Client: How does an antibody grip a surface where charged arginines lie among aromatic rings, prolines and aliphatic side chains? That is the problem posed by this site on a DUF3499 family protein from Cryobacterium.

The target sequence is: MTFRPCSRVACLEPSVATLTFDYGESLAVLGPLSGRKEPHSFDLCSRHAERTRAPQGWQLMRHRLLADDPDSVR

The starting antibody Fv is: VH: QVQLLQGGAGLLKPSETLSLTCAVYGGSYILDDISWIRQPPGKGLEWIGEIEDGVPGNYNPSLESRISISVDTSKNQVFLRVRFVTAADTAVYFCSGDFLSFSEPENGIIWGQGTMVTVSS VL: DIVMTQSPLSLPVTPGEPASISCRSSQSLLRYGGRVGVVWYLQKPGQAPHLLIYLASRLASGVPGRFSGSGSGTDFTLKISRVEVEDVGVYYCMQALSYPHTFGQGTKLEIK

Modelled complex:
């Protein structure tokens, strides 16, 4: 069993998030690591996921990656 | 397509400061970990250093006292300075970046075209 | 600094024949999780280097399938199953595990 590595070429860290794209809306979605590798997506480590910014002309939606206790009051 | 275009002075005298630029343009992308690499004529590649998100980067210890790498994020430009150059600094200088393109989508490493720098002997 | 040692330094080949280039590191490049911080570049005459292989064995986008990489620990190999004329140039391995990043000396592949 192996985890998927970060998609950044020089990065050796494991992935924690998946970045996907909607080209019709110029929308990128950064969400929890998908259950399996998706075509046309990037898997990112925590550092690269945190540093992701939408370039000009795009919007970035960040989903909550994982809630350990979704019922807790924060 | 994302591209790296290099600029800066190519002919120097000993003791001058080398100043080079690397501009990022074209397409929709994220570009991380910009590095500088040099190649003396007819020789191999030597990694000079890198910069991350405007924070002081990692430098090759052999050059560390003489170099600085900086970024202007508002202009998508990265800069290399090498102080007190000698003939040993004569080389083609490349910038290189780890990119993630939204347009195709695609990830990879891209290199600038290289800038020949000659330090007169 | 991690020293990367390539062999051979000059590799004349006949088109259609296989080629193999070795790269050895002065210390293990294995990272936690089994990943290996080795990158292979090709520098064609008059050009900047371009990425062929990363993580020792992953083929970069757009790179022909005749290229492959293997190895772990300290011993790494780039193979071309059938050399084409367009494959001429200088091949470099590079370690990306620790700073400074370091390159091998280069292997010049040329048609004999």
């Amino acid at each position: 069993m192996t985890f998927r590595p970060c998609s950044r070429v020089a990065c050796l860290e494991p992935s924690v998030a998946t970045l996907t794209f909607d080209y019709g809306e110029s929308l990128a979605v950064l969400g929890p690591l998908s259950g399996r590798k998706e075509p046309h997506s990037f898997d990112l480590c925590s550092r690269h996921a945190e540093r992701t910014r939408a370039p000009q002309g795009w919007q970035l939606m960040r989903h909550r990656l994982l809630a350990d206790d979704p019922d807790s009051v924060r | 397509q994302v591209q790296l275009l290099q600029g800066g002075a190519g002919l120097l005298k000993p003791s001058e400061t080398l100043s080079l630029t690397c501009a990022v343009y074209g397409g929709s992308y994220i570009l991380d970990d910009i590095s500088w690499i040099r190649q003396p004529p007819g020789k191999g590649l030597e990694w000079i250093g890198e910069i991350e998100d405007g924070v002081p980067g990692n430098y090759n210890p052999s050059l560390e006292s003489r170099i600085s790498i900086s970024v202007d994020t508002s202009k998508n430009q990265v800069f290399l300075r090498v102080r007190f150059v000698t003939a040993a600094d004569t080389a083609v200088y490349f910038c290189s970046g780890d990119f993630l393109s939204f347009s195709e989508p695609e990830n990879g490493i891209i290199w600038g075209q290289g800038t020949m720098v000659t330090v007169s002997s | 600094d991690i020293v990367m040692t390539q062999s051979p330094l000059s590799l004349p080949v006949t088109p259609g024949e296989p080629a193999s280039i070795s790269c050895r590191s002065s210390q293990s490049l294995l990272r936690y999780g089994g990943r290996v911080g080795v990158v292979w570049y090709l520098q064609k005459p008059g050009q900047a280097p371009h990425l062929l292989i990363y993580l020792a064995s992953r083929l970069a986008s757009g790179v022909p399938g005749r290229f492959s990489g293997s190895g772990s620990g300290t011993d790494f190999t780039l193979k071309i199953s059938r050399v084409e004329v367009e494959d001429v140039g200088v091949y470099y391995c590079m370690q990306a595990l620790s700073y400074p990043h370091t390159f091998g000396q280069g292997t010049k592949l040329e048609i004999k």

Consultant: All structures and binding effects here are computed estimates that still need testing by experiment. Numbering runs sequentially along each chain. I mark antibody residues as heavy or light; unmarked residues belong to the target.

Client: I would be grateful to learn whether heavy L100G is expected to keep, gain or lose binding.

Consultant: It is likely to lose a great deal. Heavy L100, in CDR-H3, rests against R8 and F42. Glycine removes that side chain, and the variant has no reliable predicted placement, which suggests that the leucine is an anchor.

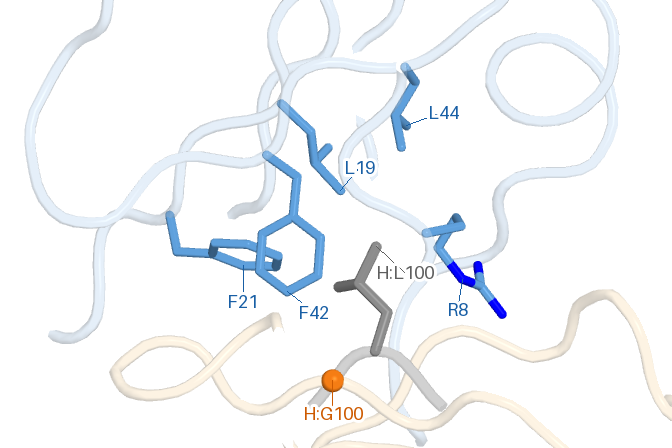
Heavy L100G is shown near R8, F21 and F42, with the old side chain gray, the new one orange and target residues blue. The close-ups each come from a single predicted structure, whose polar contacts are dashed; a bond that most other predictions lack is treated as absent in the text.

Client: Is heavy F102Y with heavy P105S worth pursuing for binding?

Consultant: No, it is predicted to bind worse. In CDR-H3, heavy F102 nestles among L19, F21, A28, P55 and W58, while heavy P105 meets F21, Y23, H40 and F42. New hydroxyls may suit this largely nonpolar patch poorly, but the variant's placement is uncertain and neither mutation is isolated.

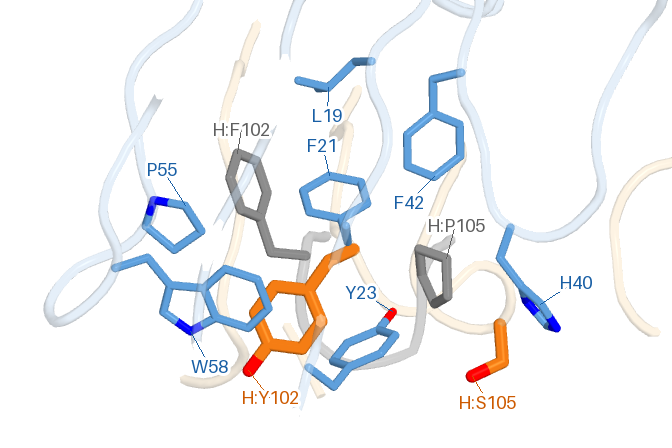
Heavy F102Y and P105S are shown with F21, Y23, F42 and W58.

Client: Tell me whether heavy S28T, Y29F and N107E with light Y32Q gains or loses affinity.

Consultant: It loses predicted affinity. Heavy S28 contacts P55, heavy Y29 only grazes it, and light Y32 has no steady partner. Heavy N107 touches F42 and hydrogen-bonds to the S7 backbone. Glutamate lacks asparagine's donor group, a possible cause, but there are four mutations and no dependable new pose.

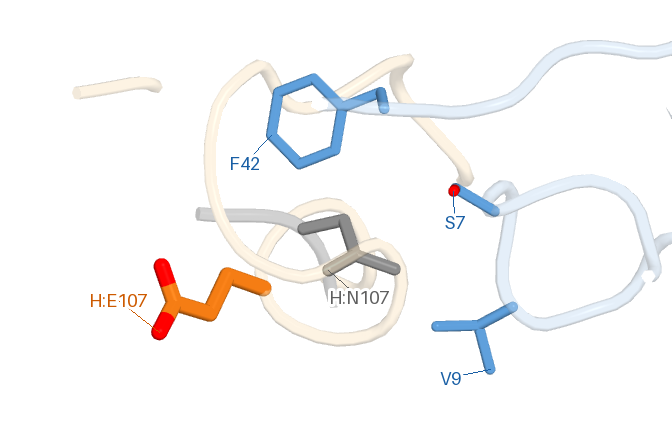
Heavy N107E is shown with S7, V9 and F42, the variant laid onto the earlier pose.

Client: Good or bad for binding: light R35F?

Consultant: Good, by prediction, and it becomes the incumbent. In CDR-L1, the arginine lies against P5, L12 and E13 and hydrogen-bonds to the L12 backbone. Phenylalanine gives up that bond and contacts P5, E13 and P14. An aromatic face probably suits the two proline rings better than a flexible, charged chain.

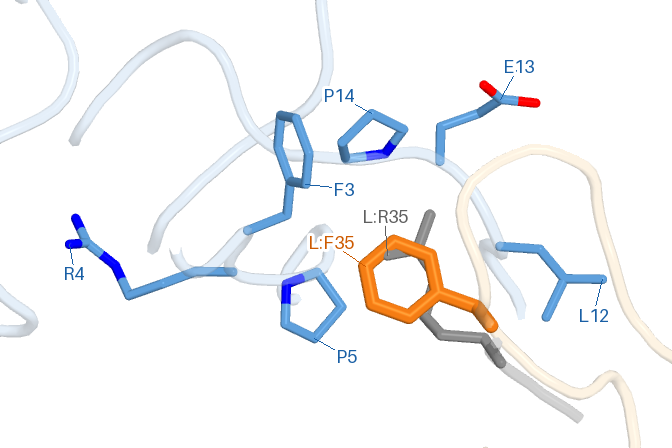
Light R35F is shown with P5, L12, E13 and P14.

Client: Claim: heavy D32E with heavy G108A binds better than the incumbent. Agree or disagree?

Consultant: Disagree; it is modelled to bind worse. Heavy D32 in CDR-H1 forms a salt bridge with R51, whereas glutamate merely brushes R8. Heavy 108 loses its faint touch on V9. Heavy L31 gains contacts, but heavy F102 leaves L19 and A28, and heavy P105 leaves F21, suggesting a less well seated CDR-H3.

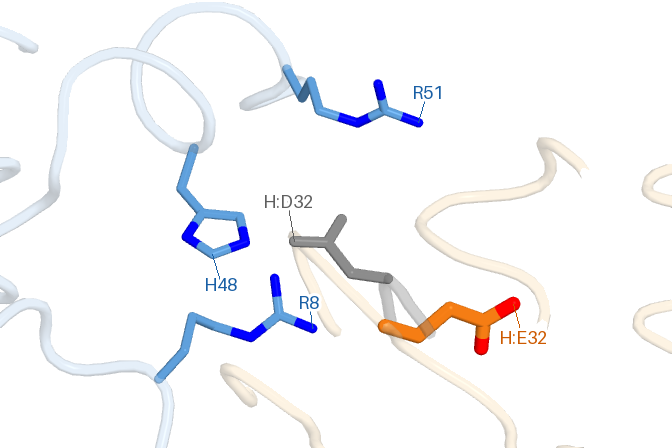
Heavy D32E is shown with R8, H48 and R51.

Client: Should I expect heavy F102W, E106Y and I109M with light Y54L to keep, gain or lose binding?

Consultant: Expect a loss. Tryptophan reaches A54 but gives up L19 and A28, heavy Y106 stays marginal, and heavy M109 keeps V9 while light L54 lets it go. Heavy P105 also leaves F21 and Y23, and heavy D32 loses its R51 bridge. The larger ring may displace the loop, though no mutation can be singled out.

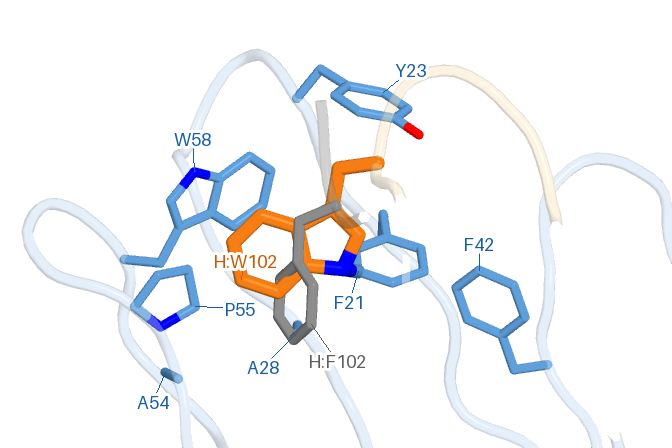
Heavy F102W is shown with F21, A54, P55 and W58.

Client: Is heavy L100Y worth pursuing?

Consultant: No, its computed binding is weaker. Tyrosine keeps R8 and F42, adds L19 and hydrogen-bonds to T52, so the contacts do not explain the loss. Taken with the glycine trial, it suggests a preference for a medium-sized hydrophobic side chain.

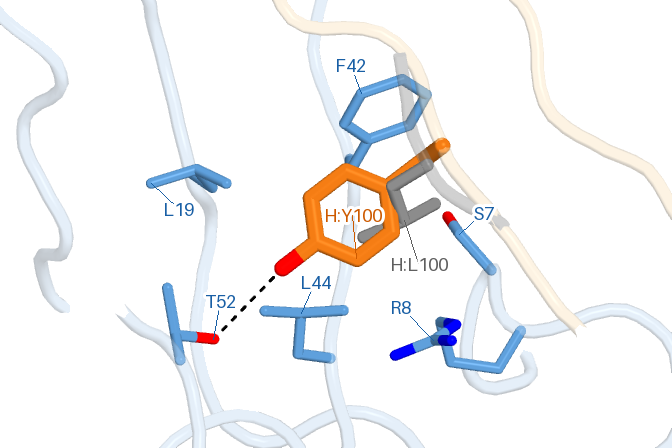
Heavy L100Y is shown with R8, L19, F42 and T52.

Client: Does heavy P105T with light Y54V gain or lose affinity?

Consultant: It is predicted to lose affinity. Threonine holds none of the proline's contacts with F21, Y23, H40 and F42. Light V54, in the framework, still meets V9, but light F35 loses E13 and light R58 loses P5. The missing proline ring is a plausible cause, though it is not isolated.

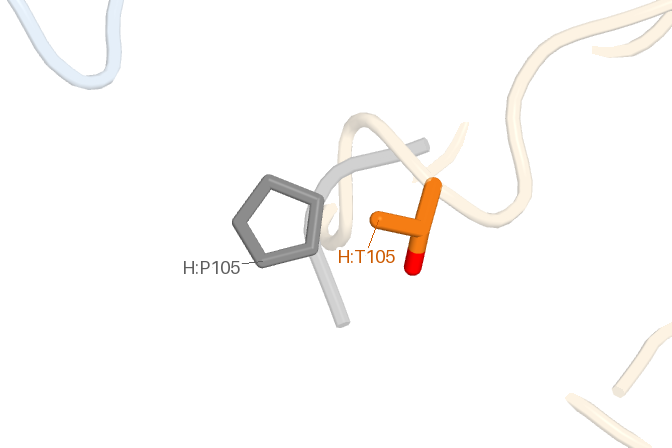
Heavy P105T is shown with the old binder laid onto the new pose and no target residue near enough to draw.

Client: Good or bad for binding: heavy I30P?

Consultant: Bad, in the prediction. This CDR-H1 isoleucine only skims R8, T52 and R53, and proline skims just R53. Heavy P105, however, loses F21 and Y23, so proline's backbone constraint may act indirectly, altering how the antibody sits.

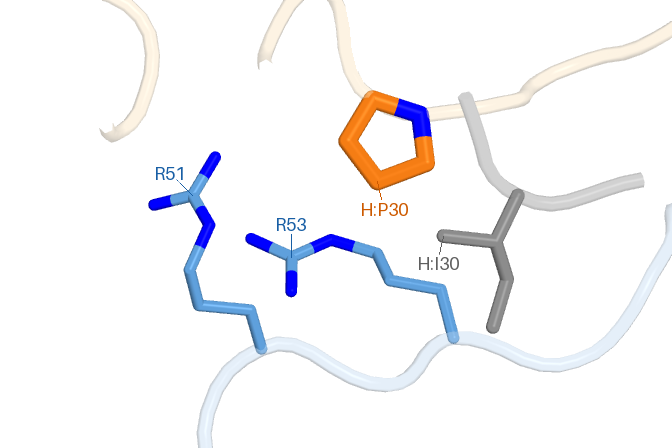
Heavy I30P is shown with R51 and R53, the old binder laid onto the new pose.

Client: Claim: heavy I109P is a better binder than the incumbent. Agree or disagree?

Consultant: Disagree; expected binding is worse. Both side chains contact V9, but heavy F102 loses L19 and A28 and heavy P105 loses F21, even as heavy I30 picks up L19. Proline probably reshapes CDR-H3 from its base.

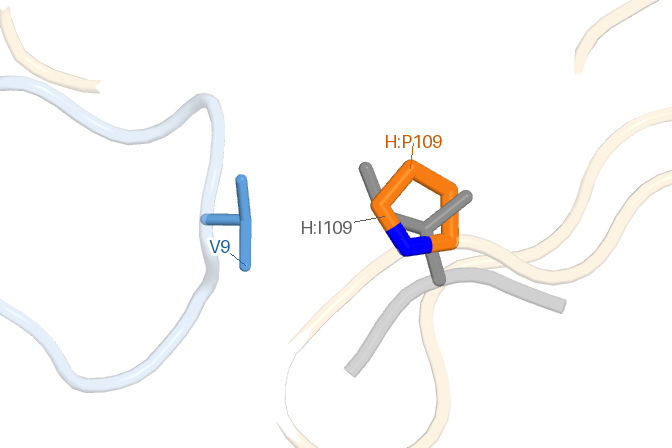
Heavy I109P is shown with V9.

Client: Would heavy I30V, D53N and F99V with light G37L keep, gain or lose binding?

Consultant: It is likely to lose heavily, and no trustworthy pose emerges. Heavy D53 in CDR-H2 has a salt bridge to R51 that neutral asparagine cannot keep. Heavy I30 and F99 and light G37 hardly reach the target, so changing their size might instead disturb the antibody's own loops. The causes cannot be separated.

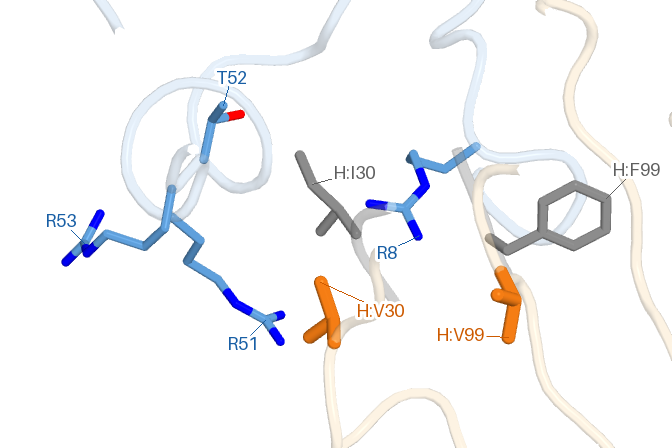
Heavy I30V and F99V are shown with R8, R51, T52 and R53, the variant laid onto the earlier pose.

Client: Is heavy S103E with light A96V worth pursuing?

Consultant: Yes, it is predicted to bind better, and both mutations join the incumbent. Heavy 103 only grazes Y23 before and after, while light 96, in CDR-L3, adds a faint touch on A10 to one on L12. Heavy L100 gains S7, but heavy D32 loses its bridge to R51 and heavy D53 its packing there. These shifts do not clearly explain the gain.

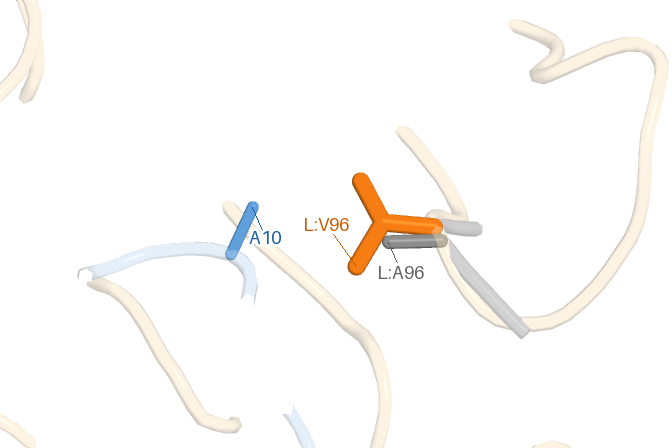
Light A96V is shown with A10.

Client: Tell me whether heavy D53N alone gains or loses affinity.

Consultant: It loses computed affinity. The aspartate now scarcely reaches R51, whereas asparagine lies against it and hydrogen-bonds to its backbone. Meanwhile, heavy S28 loses P55 and heavy D32 loses a hydrogen bond to H48. The local gain may come at CDR-H1's expense.

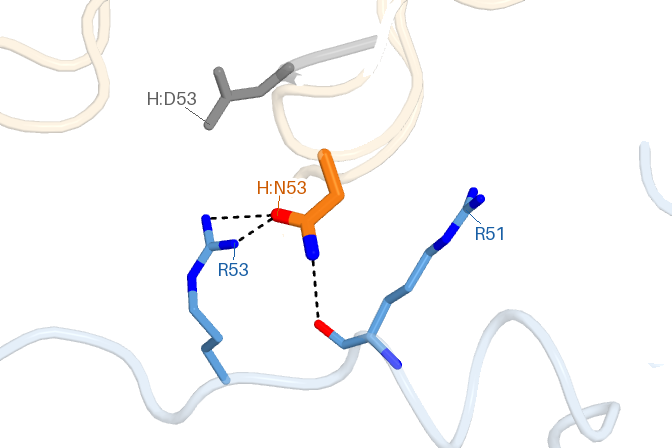
Heavy D53N is shown with R51 and R53.

Client: Good or bad for binding: heavy S28V, D32L, D33A and I109V?

Consultant: Good, as modelled, and this becomes the incumbent. Heavy V28 keeps P55 and trades a hydrogen bond to W58 for nonpolar contact. Heavy L32 stays against R8 but gives up polar links to R47 and H48. Heavy 33 now brushes R8, and heavy V109 retains V9.

Elsewhere, heavy I30 gains P55 and heavy E50 and E52 form salt bridges with R8, while heavy D98 loses backbone-mediated bonds to R8 and V9. A more hydrophobic CDR-H1, with CDR-H2 pairing the charge, may fit better, but the credit belongs to the set.

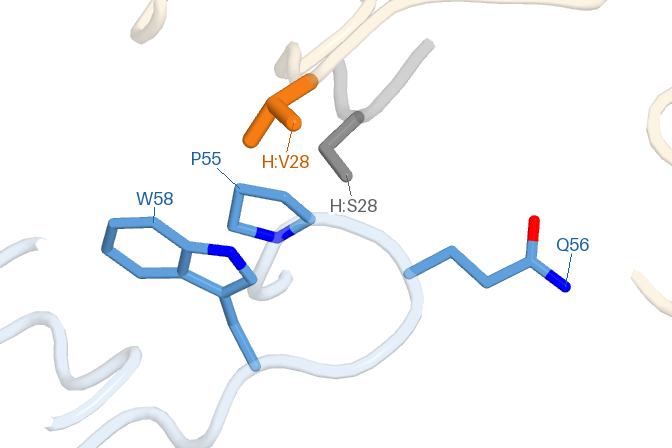
Heavy S28V is shown with P55, Q56 and W58.

Client: Claim: heavy F102L binds better than the incumbent. Agree or disagree?

Consultant: Disagree; predicted binding is about equal, and phenylalanine stays. Leucine drops L19 and F42 but keeps F21, P55, W58 and the backbone hydrogen bond to Y23, while heavy P105 shifts from F21 to F42. Hydrophobic bulk seems to suffice here without aromaticity.

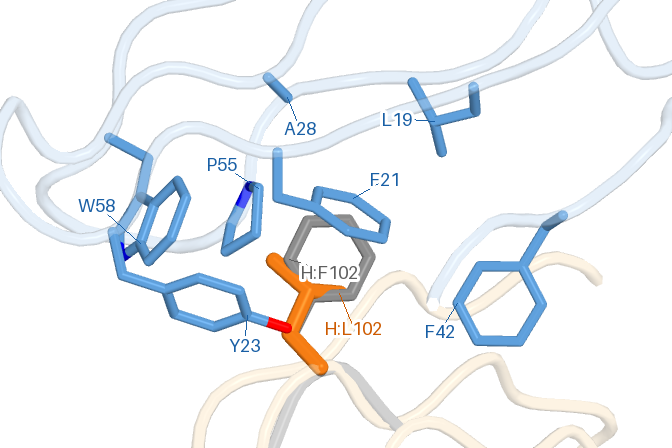
Heavy F102L is shown with F21, Y23, P55 and W58.

Client: Is heavy L32F with heavy E50R worth pursuing?

Consultant: No, it is expected to bind worse. Phenylalanine keeps R8 and adds H48, and CDR-H3 gains contacts with Y23. But heavy R50 puts a positive charge beside R8 in place of a salt bridge. That repulsion is the likelier cause, although the mutations come together.

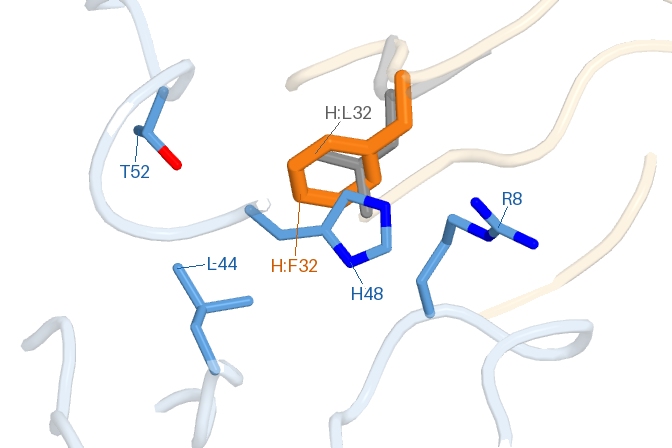
Heavy L32F is shown with R8, L44, H48 and T52.

Client: Does heavy N107R with light L55V gain or lose affinity?

Consultant: It loses modelled affinity. Arginine still lies against S7 and V9, but the hydrogen bond moves from the S7 backbone to that of C6. In CDR-L2, the shorter valine gives up P5 and only grazes L12. Either lost packing or extra positive charge against an arginine-rich site could contribute.

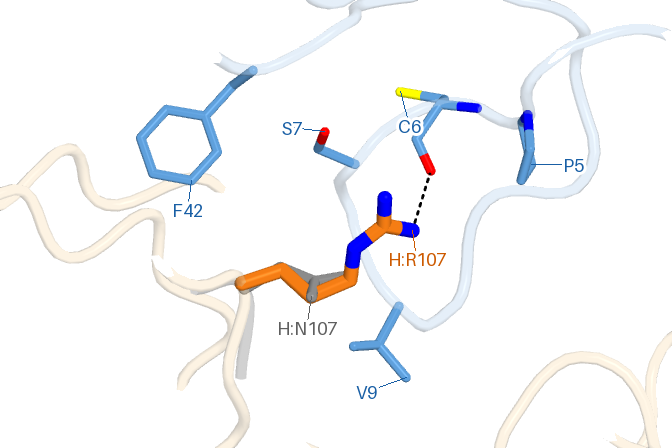
Heavy N107R is shown with C6, S7 and V9.

Client: Good or bad for binding: heavy I30M, F102E and G108S with light G37P?

Consultant: Very bad, by prediction. Heavy M30 extends beyond P55 to L19, F21, T52 and R53, light P37 settles against L12, and heavy 108 loses its slight touch on V9. Heavy E102, however, abandons the phenylalanine's whole hydrophobic pocket and contacts only Y23. Heavy P105 also loses F21. The cost of burying a carboxylate is a likely explanation, though not an isolated one.

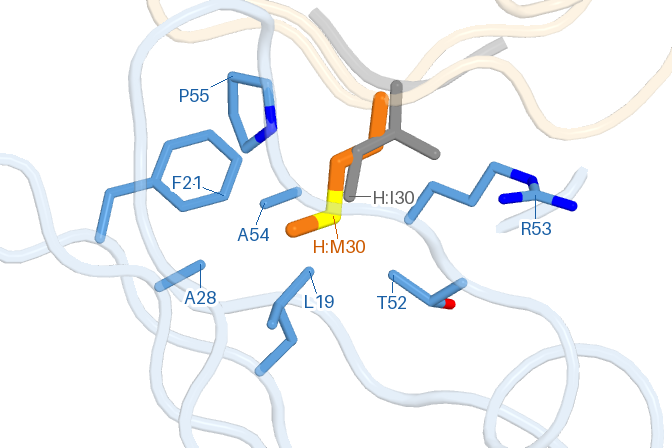
Heavy I30M is shown with L19, F21, T52, R53 and P55.

Client: Which design comes out best overall?

Consultant: The incumbent, carrying heavy S28V, D32L, D33A, S103E and I109V with light R35F and A96V. It is predicted to bind far better than the start, and its interface is modelled with confidence.

Its sequence is: VH: QVQLLQGGAGLLKPSETLSLTCAVYGGVYILLAISWIRQPPGKGLEWIGEIEDGVPGNYNPSLESRISISVDTSKNQVFLRVRFVTAADTAVYFCSGDFLSFEEPENGVIWGQGTMVTVSS VL: DIVMTQSPLSLPVTPGEPASISCRSSQSLLRYGGFVGVVWYLQKPGQAPHLLIYLASRLASGVPGRFSGSGSGTDFTLKISRVEVEDVGVYYCMQVLSYPHTFGQGTKLEIK

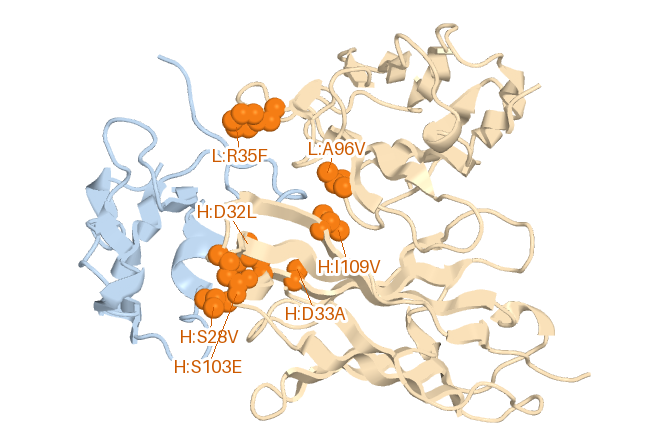
The whole final complex is shown with the target pale blue, the binder pale orange and side chains that differ from the start as orange spheres.

Client: What does this target want from a binder?

Consultant: The predictions favor a hydrophobic CDR-H3 at the center: leucine at heavy 100 against S7 and F42, phenylalanine or leucine at heavy 102 among F21, P55 and W58, and proline at heavy 105 beside F21 and H40. Heavy N107 adds a hydrogen bond to the S7 backbone.

Around that core they favor nonpolar contacts, most clearly phenylalanine at light 35 against P5 and P14. Valines at heavy 28, heavy 109 and light 96 and leucine at heavy 32 have support only in combinations. The target's arginines are met by acids: heavy E50, E52 and D98 pair with R8, heavy E52 also with R47 and R51, and heavy D53 with R53.

They disfavor glycine or tyrosine at heavy 100, proline at heavy 30 or 109, and asparagine at heavy 53. With less certainty, they also argue against charge at heavy 102, small polar residues at heavy 105, and positive charge beside R8.